Antibody Fv variants against CutA

The site on the bacterial cation tolerance protein CutA poses a mixed chemical problem. Aromatic and aliphatic side chains lie among glutamines and acidic residues, across both strands and loops. A binder must cover the nonpolar surfaces while giving the polar groups partners to replace the water it displaces.

Target sequence: MTDALLVFTTFPEAEGAARLATQLVRDKLAACVNVLPAMQSFYVWQDQETSGSEHLLLIKTRDALYPQLEAAILAAHPYELPEIIATSIHRGLPGYLNWIEASTS

Starting Fv: VH: QVQLVQSGAEVKKPGASVKVSCKAFGYTFTTTYIHWVRQAPGQGLEWVGWIKAEDGETKYAQKFQGRVTMTRDTSISTAYMELSRLRSDDTAVYYCARAQPPPPGSYMSVWGQGTMVTVSS VL: DIQMTQSPSSVSASVGDRVTIACRASQDVSNWLNWYQQRPGKAPQLLIVAATNLKSGVPSRFSGSGSGTDFTLTINSLQPEDFATYYCQQDYRLPDTFGGGTKLEIK

A model of the two together, with the target as the first chain:
């Protein structure tokens, strides 16, 4: 099994998130991208509690593609410092993991 | 195209008020903050404050507290800055600028063209 | 308020030169220091976010470095369009504050 990777990023707008999701799948940089409904993000900045609304993208891909995937996200992302983080998929249904590899090859 | 377009130049007498507008194009206005920054002739940049477009929350530099009011109208994607009890040293170009999270209210990624406000008798 | 001090206040240089502009904060701002370019008669434009991150579309001859209180903007191989005034700005603590500016003039 190739190392499957789950990548997270957030977008301010659902339409922009959907366009990126479509591009990543079309370009075989991801097997699947889930675009989640709007969520609240909470944090402290300048000693101020603040929140905002944004959309989480869950991106299923192969570890070997991460550099190209990151570049594609950065090129499409409206933020200068977007959230882009990843974790390895430690376990998964073998048929699904095989599909991730096949869809990104 | 992402841009901020400001209202035209103003000439005011001391003691009057001015209200500058800043209309946003090409992006979702409510996902951002609008900063106001001024620049007196031949001088540097001075932060006036910001407004959170989503809910209207504001922060002002202490120097302007009590004289400045920032508002917005989300239906027309427009922010406003009103400065009252004008003095000659309020003569400056007033810029609006967009900030996007993350971090919220941070770097000013897109600037309006500026509005010259002249205060003279 | 955090005071931002830029030096030099002006510098004369030739096309092709390397120029370094310094910015010092009166208190720790971590890496939350931005750089702006302002051409005469124009609005400022963002160059660098959080000390080192070039804004999309900014040429690679621009670079930023530093953290804490001491920061530097470097322009390698100056081009004619780089003659402008440069401002640093901290956004670590309210109120946001700008440096006094550094005017870069053609020699």
């Amino acid at each position: 099994m190739t190392d499957a990777l789950l990548v997270f990023t957030t977008f301010p707008e659902a339409e922009g998130a959907a366009r990126l999701a479509t591009q990543l799948v079309r370009d075989k940089l991801a097997a699947c991208v889930n675009v989640l409904p709007a969520m609240q993000s909470f944090y402290v900045w300048q000693d101020q509690e603040t929140s905002g609304s944004e959309h989480l993208l869950l991106i299923k891909t192969r570890d070997a593609l991460y550099p190209q995937l990151e570049a594609a996200i950065l090129a499409a992302h409206p933020y200068e410092l977007p959230e882009i983080i990843a974790t390895s998929i430690h376990r998964g249904l073998p048929g699904y993991l095989n599909w991730i590899e096949a869809s990104t090859s | 195209q992402v841009q901020l377009v400001q209202s035209g130049a103003e000439v005011k007498k001391p003691g009057a008020s001015v209200k500058v507008s800043c209309k946003a194009f090409g992006y979702t206005f409510t996902t951002t903050y609008i900063h106001w920054v001024r620049q007196a002739p031949g001088q540097g940049l001075e932060w006036v404050g910001w407004i959170k477009a989503e809910d209207g929350e504001t922060k002002y530099a202490q120097k302007f507290q009590g004289r400045v009011t920032m508002t917005r109208d989300t239906s027309i994607s427009t922010a406003y800055m009103e400065l009252s009890r004008l003095r000659s040293d309020d003569t400056a170009v007033y810029y609006c600028a967009r900030a996007q999270p993350p971090p919220p209210g941070s770097y000013m990624s897109v600037w309006g063209q500026g509005t010259m406000v002249t205060v003279s008798s | 308020d955090i005071q931002m001090t830029q030096s030099p206040s002006s510098v004369s240089a030739s096309v092709g030169d390397r120029v370094t502009i310094a910015c010092r904060a009166s208190q720790d701002v971590s890496n939350w220091l931005n750089w702006y370019q302002q051409r005469p008669g124009k609005a400022p434009q963002l160059l660098i976010v959080a000390a080192t991150n070039l804004k999309s579309g900014v040429p690679s001859r621009f670079s930023g470095s530093g953290s804490g209180t001491d920061f530097t903007l470097t322009i390698n191989s100056l081009q004619p369009e780089d003659f402008a005034t440069y401002y640093c700005q901290q956004d670590y603590r309210l109120p946001d504050t700008f440096g006094g500016g550094t005017k870069l003039e053609i020699k």

Residues are numbered sequentially along each chain, without an antibody numbering scheme. All structures and outcomes are computed, reflecting predicted interface quality with no experiment behind them.

In the starting design, the proline-rich heavy CDR3 lies against target Tyr43, Trp45 and Tyr79. Light CDR3 meets target Gln46, Asp47 and Gln48, the light CDR2 region faces target Glu80 and Leu81, and heavy CDR1 reaches target Pro12 and Glu13. Each trial is made from and compared with the template, the best design so far. Edits carry forward only where stated.

1. Light N53L, in CDR2, ranks about level with the template. Asparagine only grazes target Leu81, whereas leucine settles against it, a natural nonpolar pairing. Backbone hydrogen bonds from heavy CDR3 to target Tyr79 and Trp45 disappear, however, which may cancel any benefit.

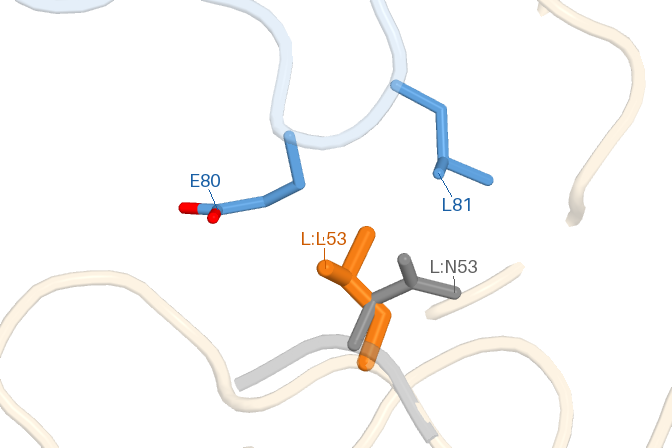
Light N53L near target Glu80 and Leu81, with the old side chain in gray, the new one in orange and target residues in blue. Dashes in these pictures mark polar contacts in a single prediction; only those that persist from model to model count as bonds in the text.

2. Heavy A99S with light D91A, each in its chain's CDR3, leaves the ranking essentially unchanged. Neither residue at heavy 99 keeps contact with the target. Light Ala91 gives up the aspartate's packing against target Trp45 but retains the backbone hydrogen bond to target Gln46, which needs no carboxylate.

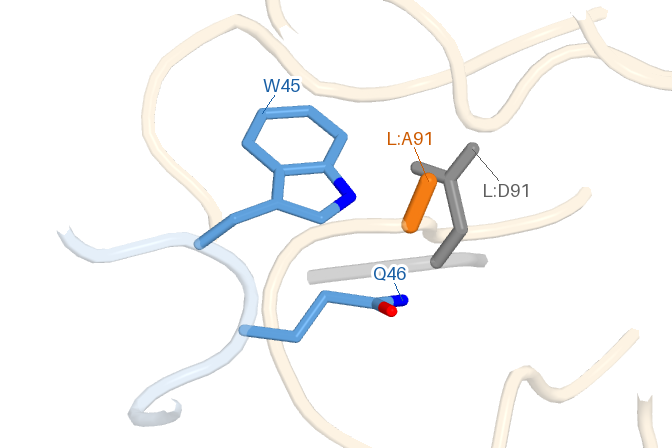
Light D91A beside target Trp45 and Gln46.

3. With light K55Y in CDR2 and light Y92T in CDR3, the design ranks far worse. In the template, light Lys55 lies against target Glu80, a complementary charge, and light Tyr92 brushes target Gln46. The variant cannot be placed reliably on the target, so its contacts cannot explain the drop or assign it to either edit.

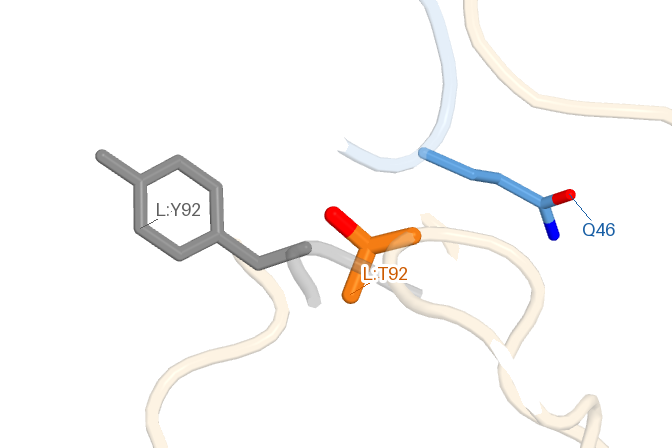
Light Y92T shown with target Gln46.

4. Heavy Y27G, in CDR1, is predicted to bind about as well as the template. The tyrosine only skims target Glu13, and glycine makes no lasting contact. Although contacts shift elsewhere, this ring appears to contribute little to the interface.

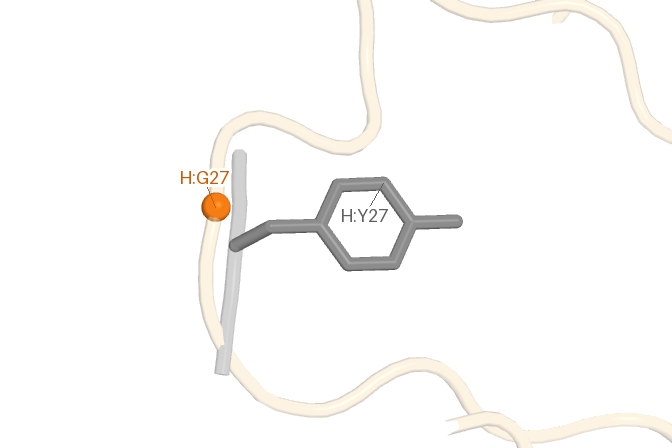
Heavy Y27G, with no target residue near enough to draw.

5. Light Y92K, in CDR3, ranks better and becomes the template. A glancing contact with target Gln46 gives way to a hydrogen bond between the backbones. Heavy Tyr33 and Trp50 now rest against target Trp45, and heavy Trp50 hydrogen bonds to target Gln46, while some contacts with target Glu13 and Thr50 fade. Since its new bond uses the main chain, lysine may help by letting the loop settle differently rather than through its charge.

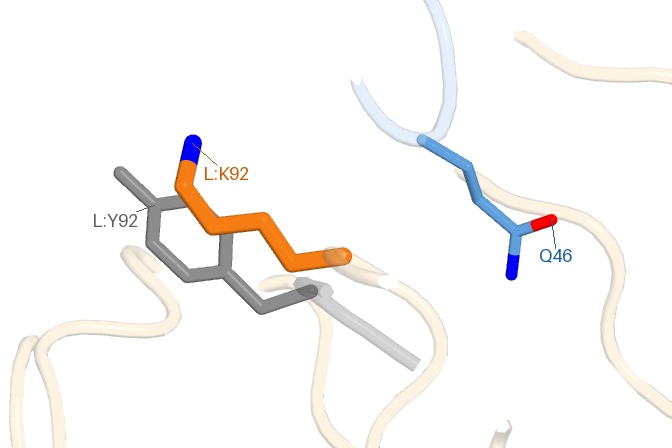
Light Y92K next to target Gln46.

6. Heavy T31Y, in CDR1, is predicted to bind worse. Threonine sits against target Pro12, and tyrosine extends that contact to target Glu13, but light Asp91 loses its backbone hydrogen bond to target Gln46. Extra bulk here may disturb the fit elsewhere.

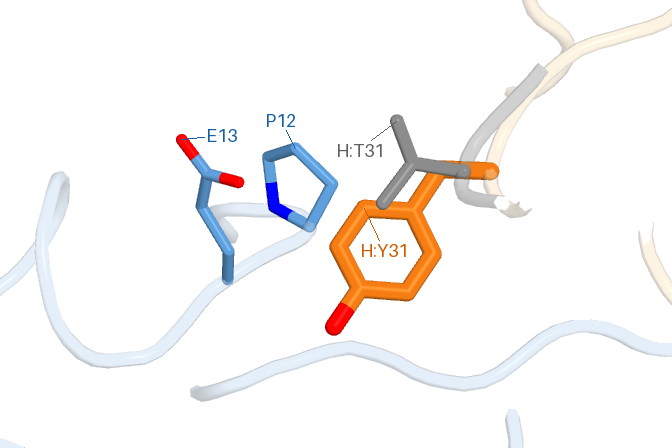
Heavy T31Y beside target Pro12 and Glu13.

7. Pairing heavy Y33F in CDR1 with heavy S106T in CDR3 gives a design that ranks worse. Both original residues press against target Trp45, whereas phenylalanine has no stable contact and threonine only grazes target Trp45 and Gln46. Heavy Trp50 also releases those target residues. A looser enclosure of the target's indole ring is a plausible cause.

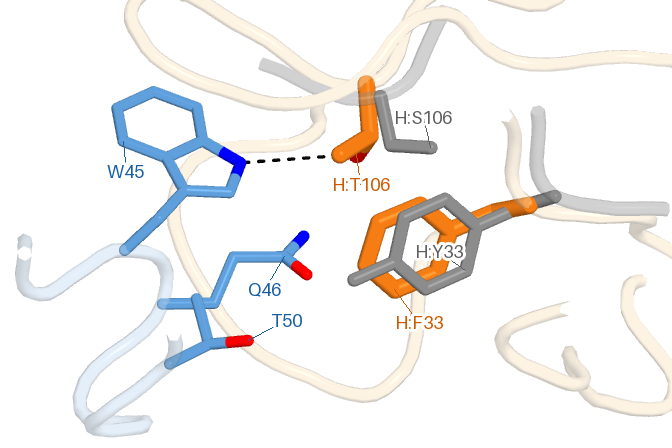
Heavy S106T and Y33F with target Trp45, Gln46 and Thr50.

8. Heavy P102K in CDR3 plus light W32Y in CDR1 ranks worse. Lysine stays against target Tyr43 and forms salt bridges with target Glu54 and Glu83, but forfeits proline's backbone hydrogen bond to target Tyr43 and its packing with target Trp45. The smaller ring at light 32 also leaves that tryptophan. The new charge pairs apparently fail to compensate, though neither edit is isolated.

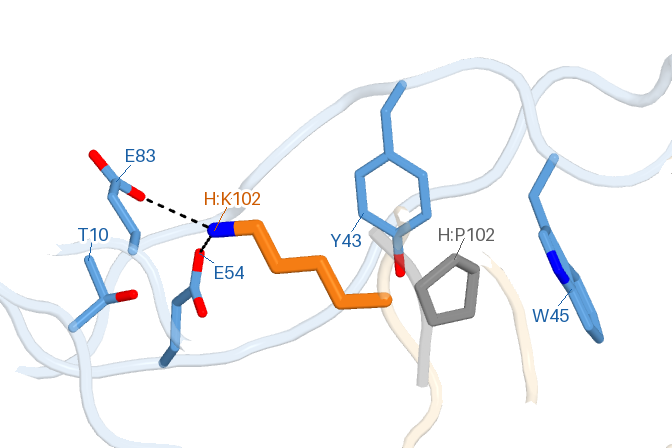
Heavy P102K among target Tyr43, Trp45, Glu54 and Glu83.

9. Predicted binding is worse with heavy T31F in CDR1 and light V49Y in the framework. Phenylalanine adds target Glu13 to threonine's contact with Pro12, and tyrosine adds target Leu81 to valine's contact with Glu80. Among other shifts, heavy Tyr107 loses its hydrogen bond to the target Glu80 backbone. The larger rings touch more of the target but may displace their neighbors.

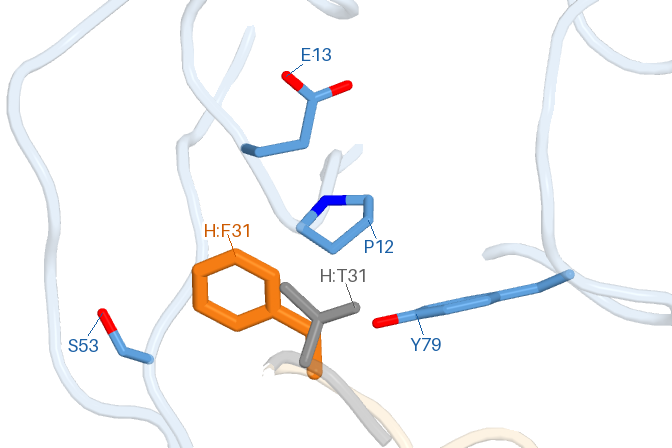
Heavy T31F with target Pro12, Glu13, Ser53 and Tyr79.

10. Heavy T31Y in CDR1 together with heavy S106V in CDR3 ranks far worse. Tyrosine again spans target Pro12 and Glu13, and valine, like serine, lies against target Trp45. Target Glu80 loses hydrogen bonds with heavy Tyr107 and light Ser56, turning to heavy Ser109. The drop exceeds that of T31Y alone, suggesting that a branched, nonpolar residue suits heavy 106 poorly, at least in this combination.

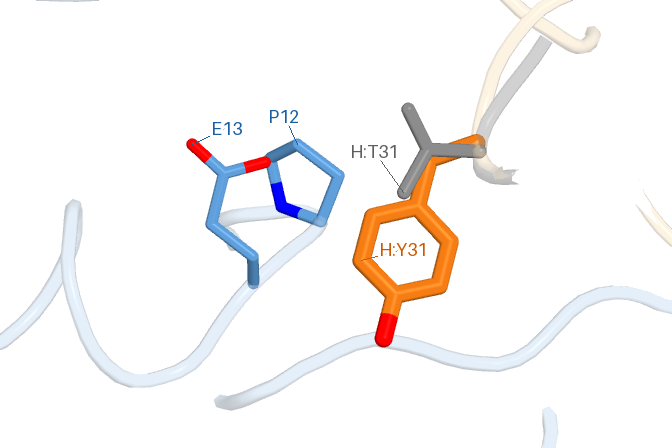
Heavy T31Y near target Pro12 and Glu13.

11. On its own, heavy Y33F in CDR1 is predicted to bind worse. The ring leaves target Trp45 and merely brushes target Thr50. Heavy Pro102 also loses its packing with target Trp45 and its backbone hydrogen bond to target Tyr43. Only a hydroxyl is removed, so that group probably helps position the ring, even without a hydrogen bond to the target in the template.

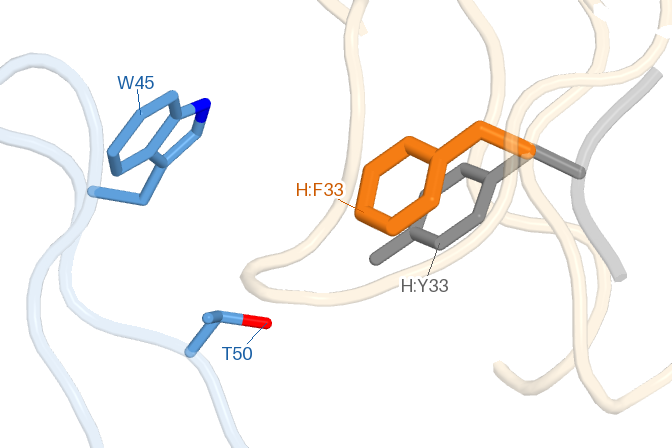
Heavy Y33F with target Trp45 and Thr50.

12. Heavy W50E, in CDR2, ranks far worse. Tryptophan both lies against target Trp45 and hydrogen bonds to target Gln46, while the glutamate variant yields no dependable model of the complex. A carboxylate offers neither a broad nonpolar face nor a hydrogen bond donor, which likely accounts for the loss.

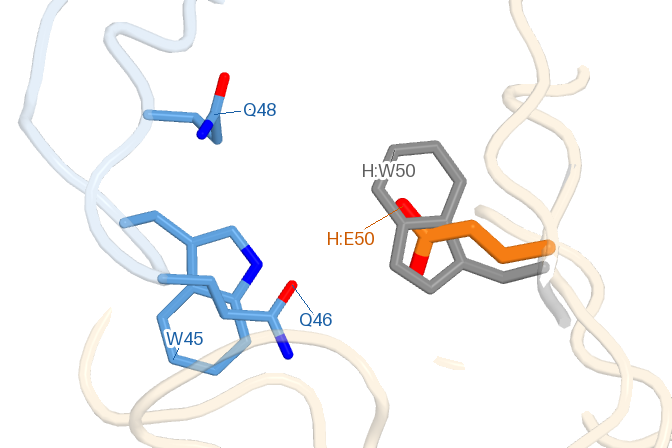
Heavy W50E shown with target Trp45, Gln46 and Gln48.

13. The variant carrying light L94N, in CDR3, ranks worse. Leucine fits against target Gln46, which asparagine scarcely reaches, and that glutamine loses its hydrogen bonds with heavy Trp50 and light Lys92. A salt bridge appears between light Lys55 and target Glu80 without making up the difference. Leucine's nonpolar bulk may hold the glutamine in place for its polar partners.

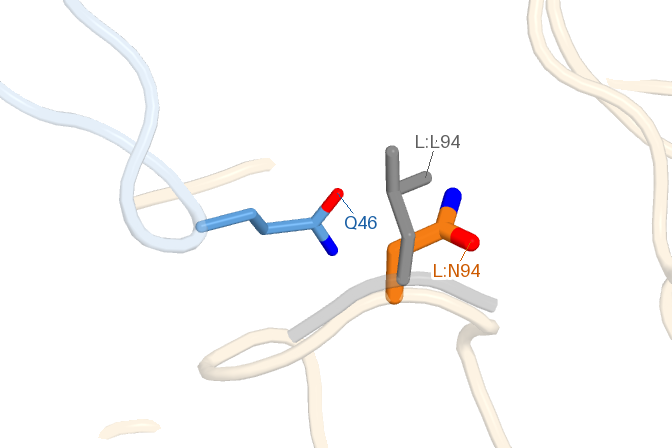
Light L94N beside target Gln46.

14. Heavy T28S in CDR1 with heavy P102K in CDR3 is predicted to bind worse. Serine turns a marginal contact with target Glu13 into packing and hydrogen bonds. Lysine again trades proline's packing with target Trp45 and backbone bond to target Tyr43 for salt bridges to target Glu54 and Glu83. As in trial 8, light CDR3 loses backbone hydrogen bonds to target Trp45 and Gln46, which points toward the shared P102K without proving it responsible.

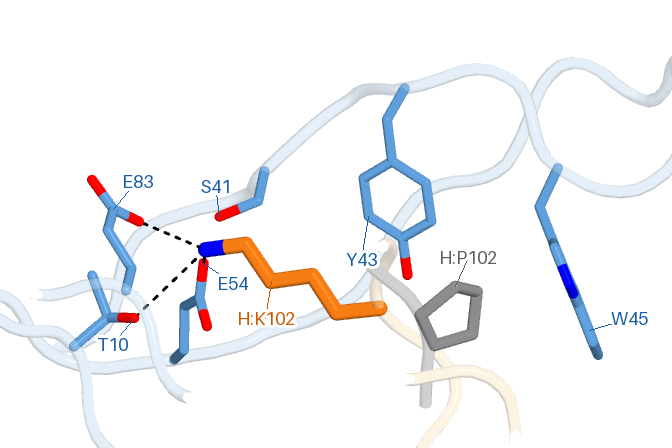
Heavy P102K near target Tyr43, Trp45, Glu54 and Glu83.

15. Combining heavy Y33S in CDR1 and heavy Y107H in CDR3 makes the design rank worse. Serine loses tyrosine's contact with target Trp45, and heavy Trp50 disengages too. Histidine remains against target Glu80 but lacks the hydrogen bond to its backbone. Either edit could matter, although the loss at heavy 33 resembles that in trial 11.

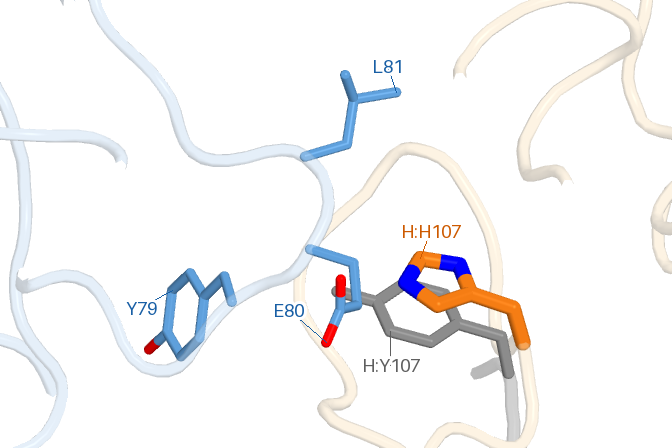
Heavy Y107H with target Tyr79, Glu80 and Leu81.

16. Heavy T32F in CDR1 with light D96E in CDR3 ranks far better, and both edits enter the template. Where threonine has no lasting contact, phenylalanine lies against target Pro78 and Tyr79, whose rings suit an aromatic partner. The longer glutamate preserves aspartate's hydrogen bond to target Gln46. Heavy Gln100 and Tyr107 gain contacts with target Leu81, while some hydrogen bonds to target Glu80 are lost. The new ring packing is a plausible explanation, but the edits are not tested separately.

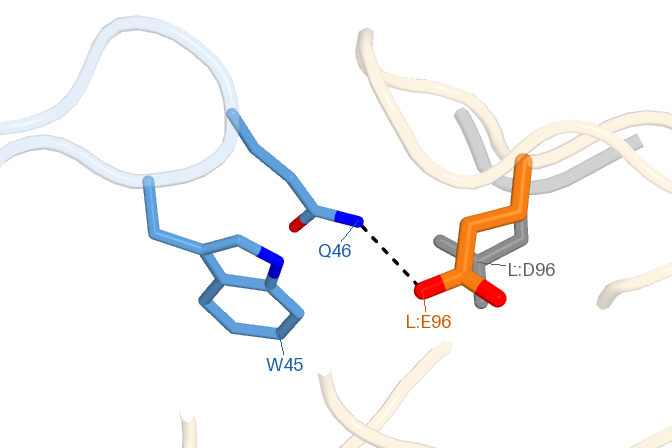
Light D96E beside target Trp45 and Gln46.

17. Heavy Q100M and P104S, both in CDR3, give a design predicted to bind far worse. Methionine keeps the contact with target Tyr79 but cannot reproduce the glutamine amide's hydrogen bonds to the backbone of target Glu80 and Leu81. Serine replaces proline's packing against that leucine with a hydrogen bond to its backbone, and heavy Phe32 slips off target Pro78. Both the missing amide and a more flexible loop may contribute.

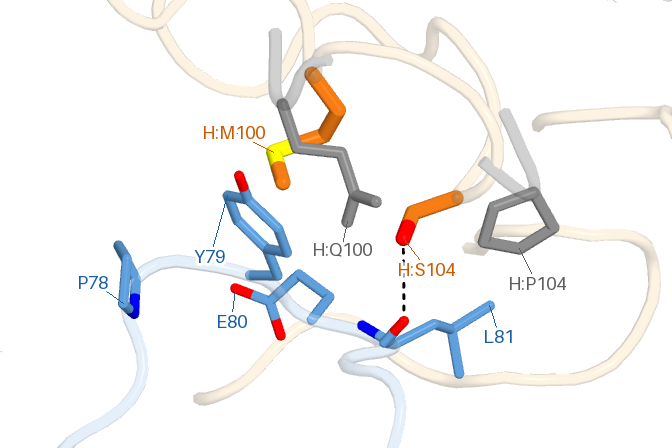
Heavy Q100M and P104S along target Pro78, Tyr79, Glu80 and Leu81.

18. With heavy P104D and light L94N, each in its chain's CDR3, the design ranks far worse. Proline's packing against target Leu81 becomes a faint contact with target Leu81, Pro82 and Glu83, while asparagine this time stays against target Gln46, as leucine does. Heavy Gln100 and Ser109 lose hydrogen bonds to target Glu80. Aspartate may fit poorly near a leucine and another acid, but L94N also ranks worse alone on the earlier template.

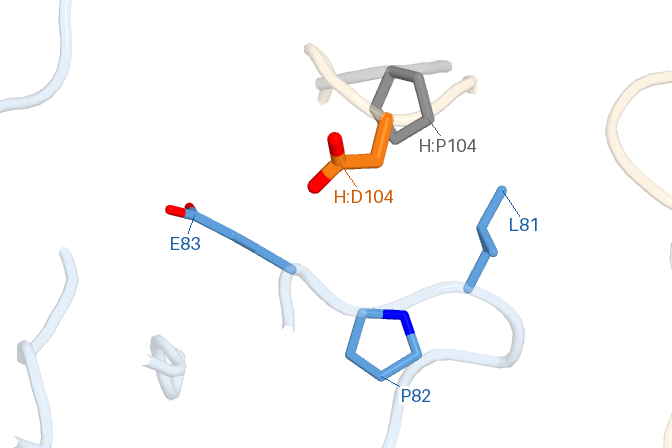
Heavy P104D near target Leu81, Pro82 and Glu83.

The best design overall comes from trial 16 and carries heavy T32F, light Y92K and light D96E. It ranks far better than the start, and its interface is predicted with confidence.

Final Fv: VH: QVQLVQSGAEVKKPGASVKVSCKAFGYTFTTFYIHWVRQAPGQGLEWVGWIKAEDGETKYAQKFQGRVTMTRDTSISTAYMELSRLRSDDTAVYYCARAQPPPPGSYMSVWGQGTMVTVSS VL: DIQMTQSPSSVSASVGDRVTIACRASQDVSNWLNWYQQRPGKAPQLLIVAATNLKSGVPSRFSGSGSGTDFTLTINSLQPEDFATYYCQQDKRLPETFGGGTKLEIK

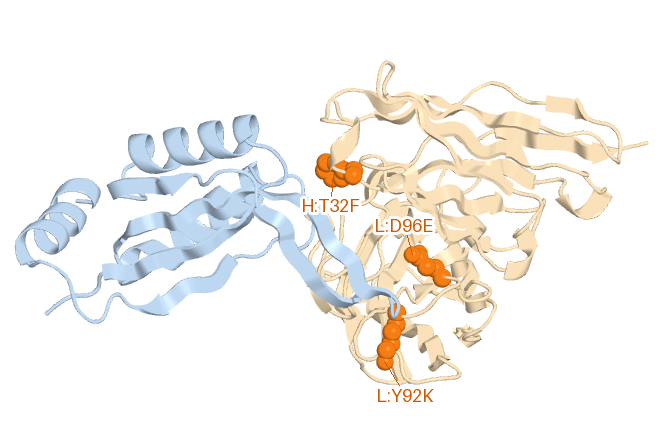
The whole final complex, with the target in pale blue, the binder in pale orange and side chains that differ from the start as orange spheres.

The predictions favor a binder that encloses target Trp45 and supplies polar partners for target Gln46. Single edits support tyrosine at heavy 33, tryptophan at heavy 50 and nonpolar leucine at light 94. They also favor lysine over tyrosine at light 92, although its backbone bond is not among the final contacts. Heavy Pro102 and the small Ser106 complete the packing around the target tryptophan, and light Arg93 pairs with target Asp47.

Along the target loop from Pro78 to Leu81, the favored design has an aromatic ring at heavy 32, an amide at heavy 100 to bond with the backbone, and proline at heavy 104 against the leucine. These preferences rest on paired edits, and heavy Phe32 shares its credit with light Glu96, an acidic partner for target Gln46.

The predictions argue against large rings at heavy 31, an acid at heavy 50, valine at heavy 106 alongside Tyr31, and the light K55Y and Y92T pair. Every variant replacing heavy Pro102 or Pro104 also ranks worse. Overall, they favor preserving the fit around target Trp45 and Gln46 over adding salt bridges or bulk at its expense.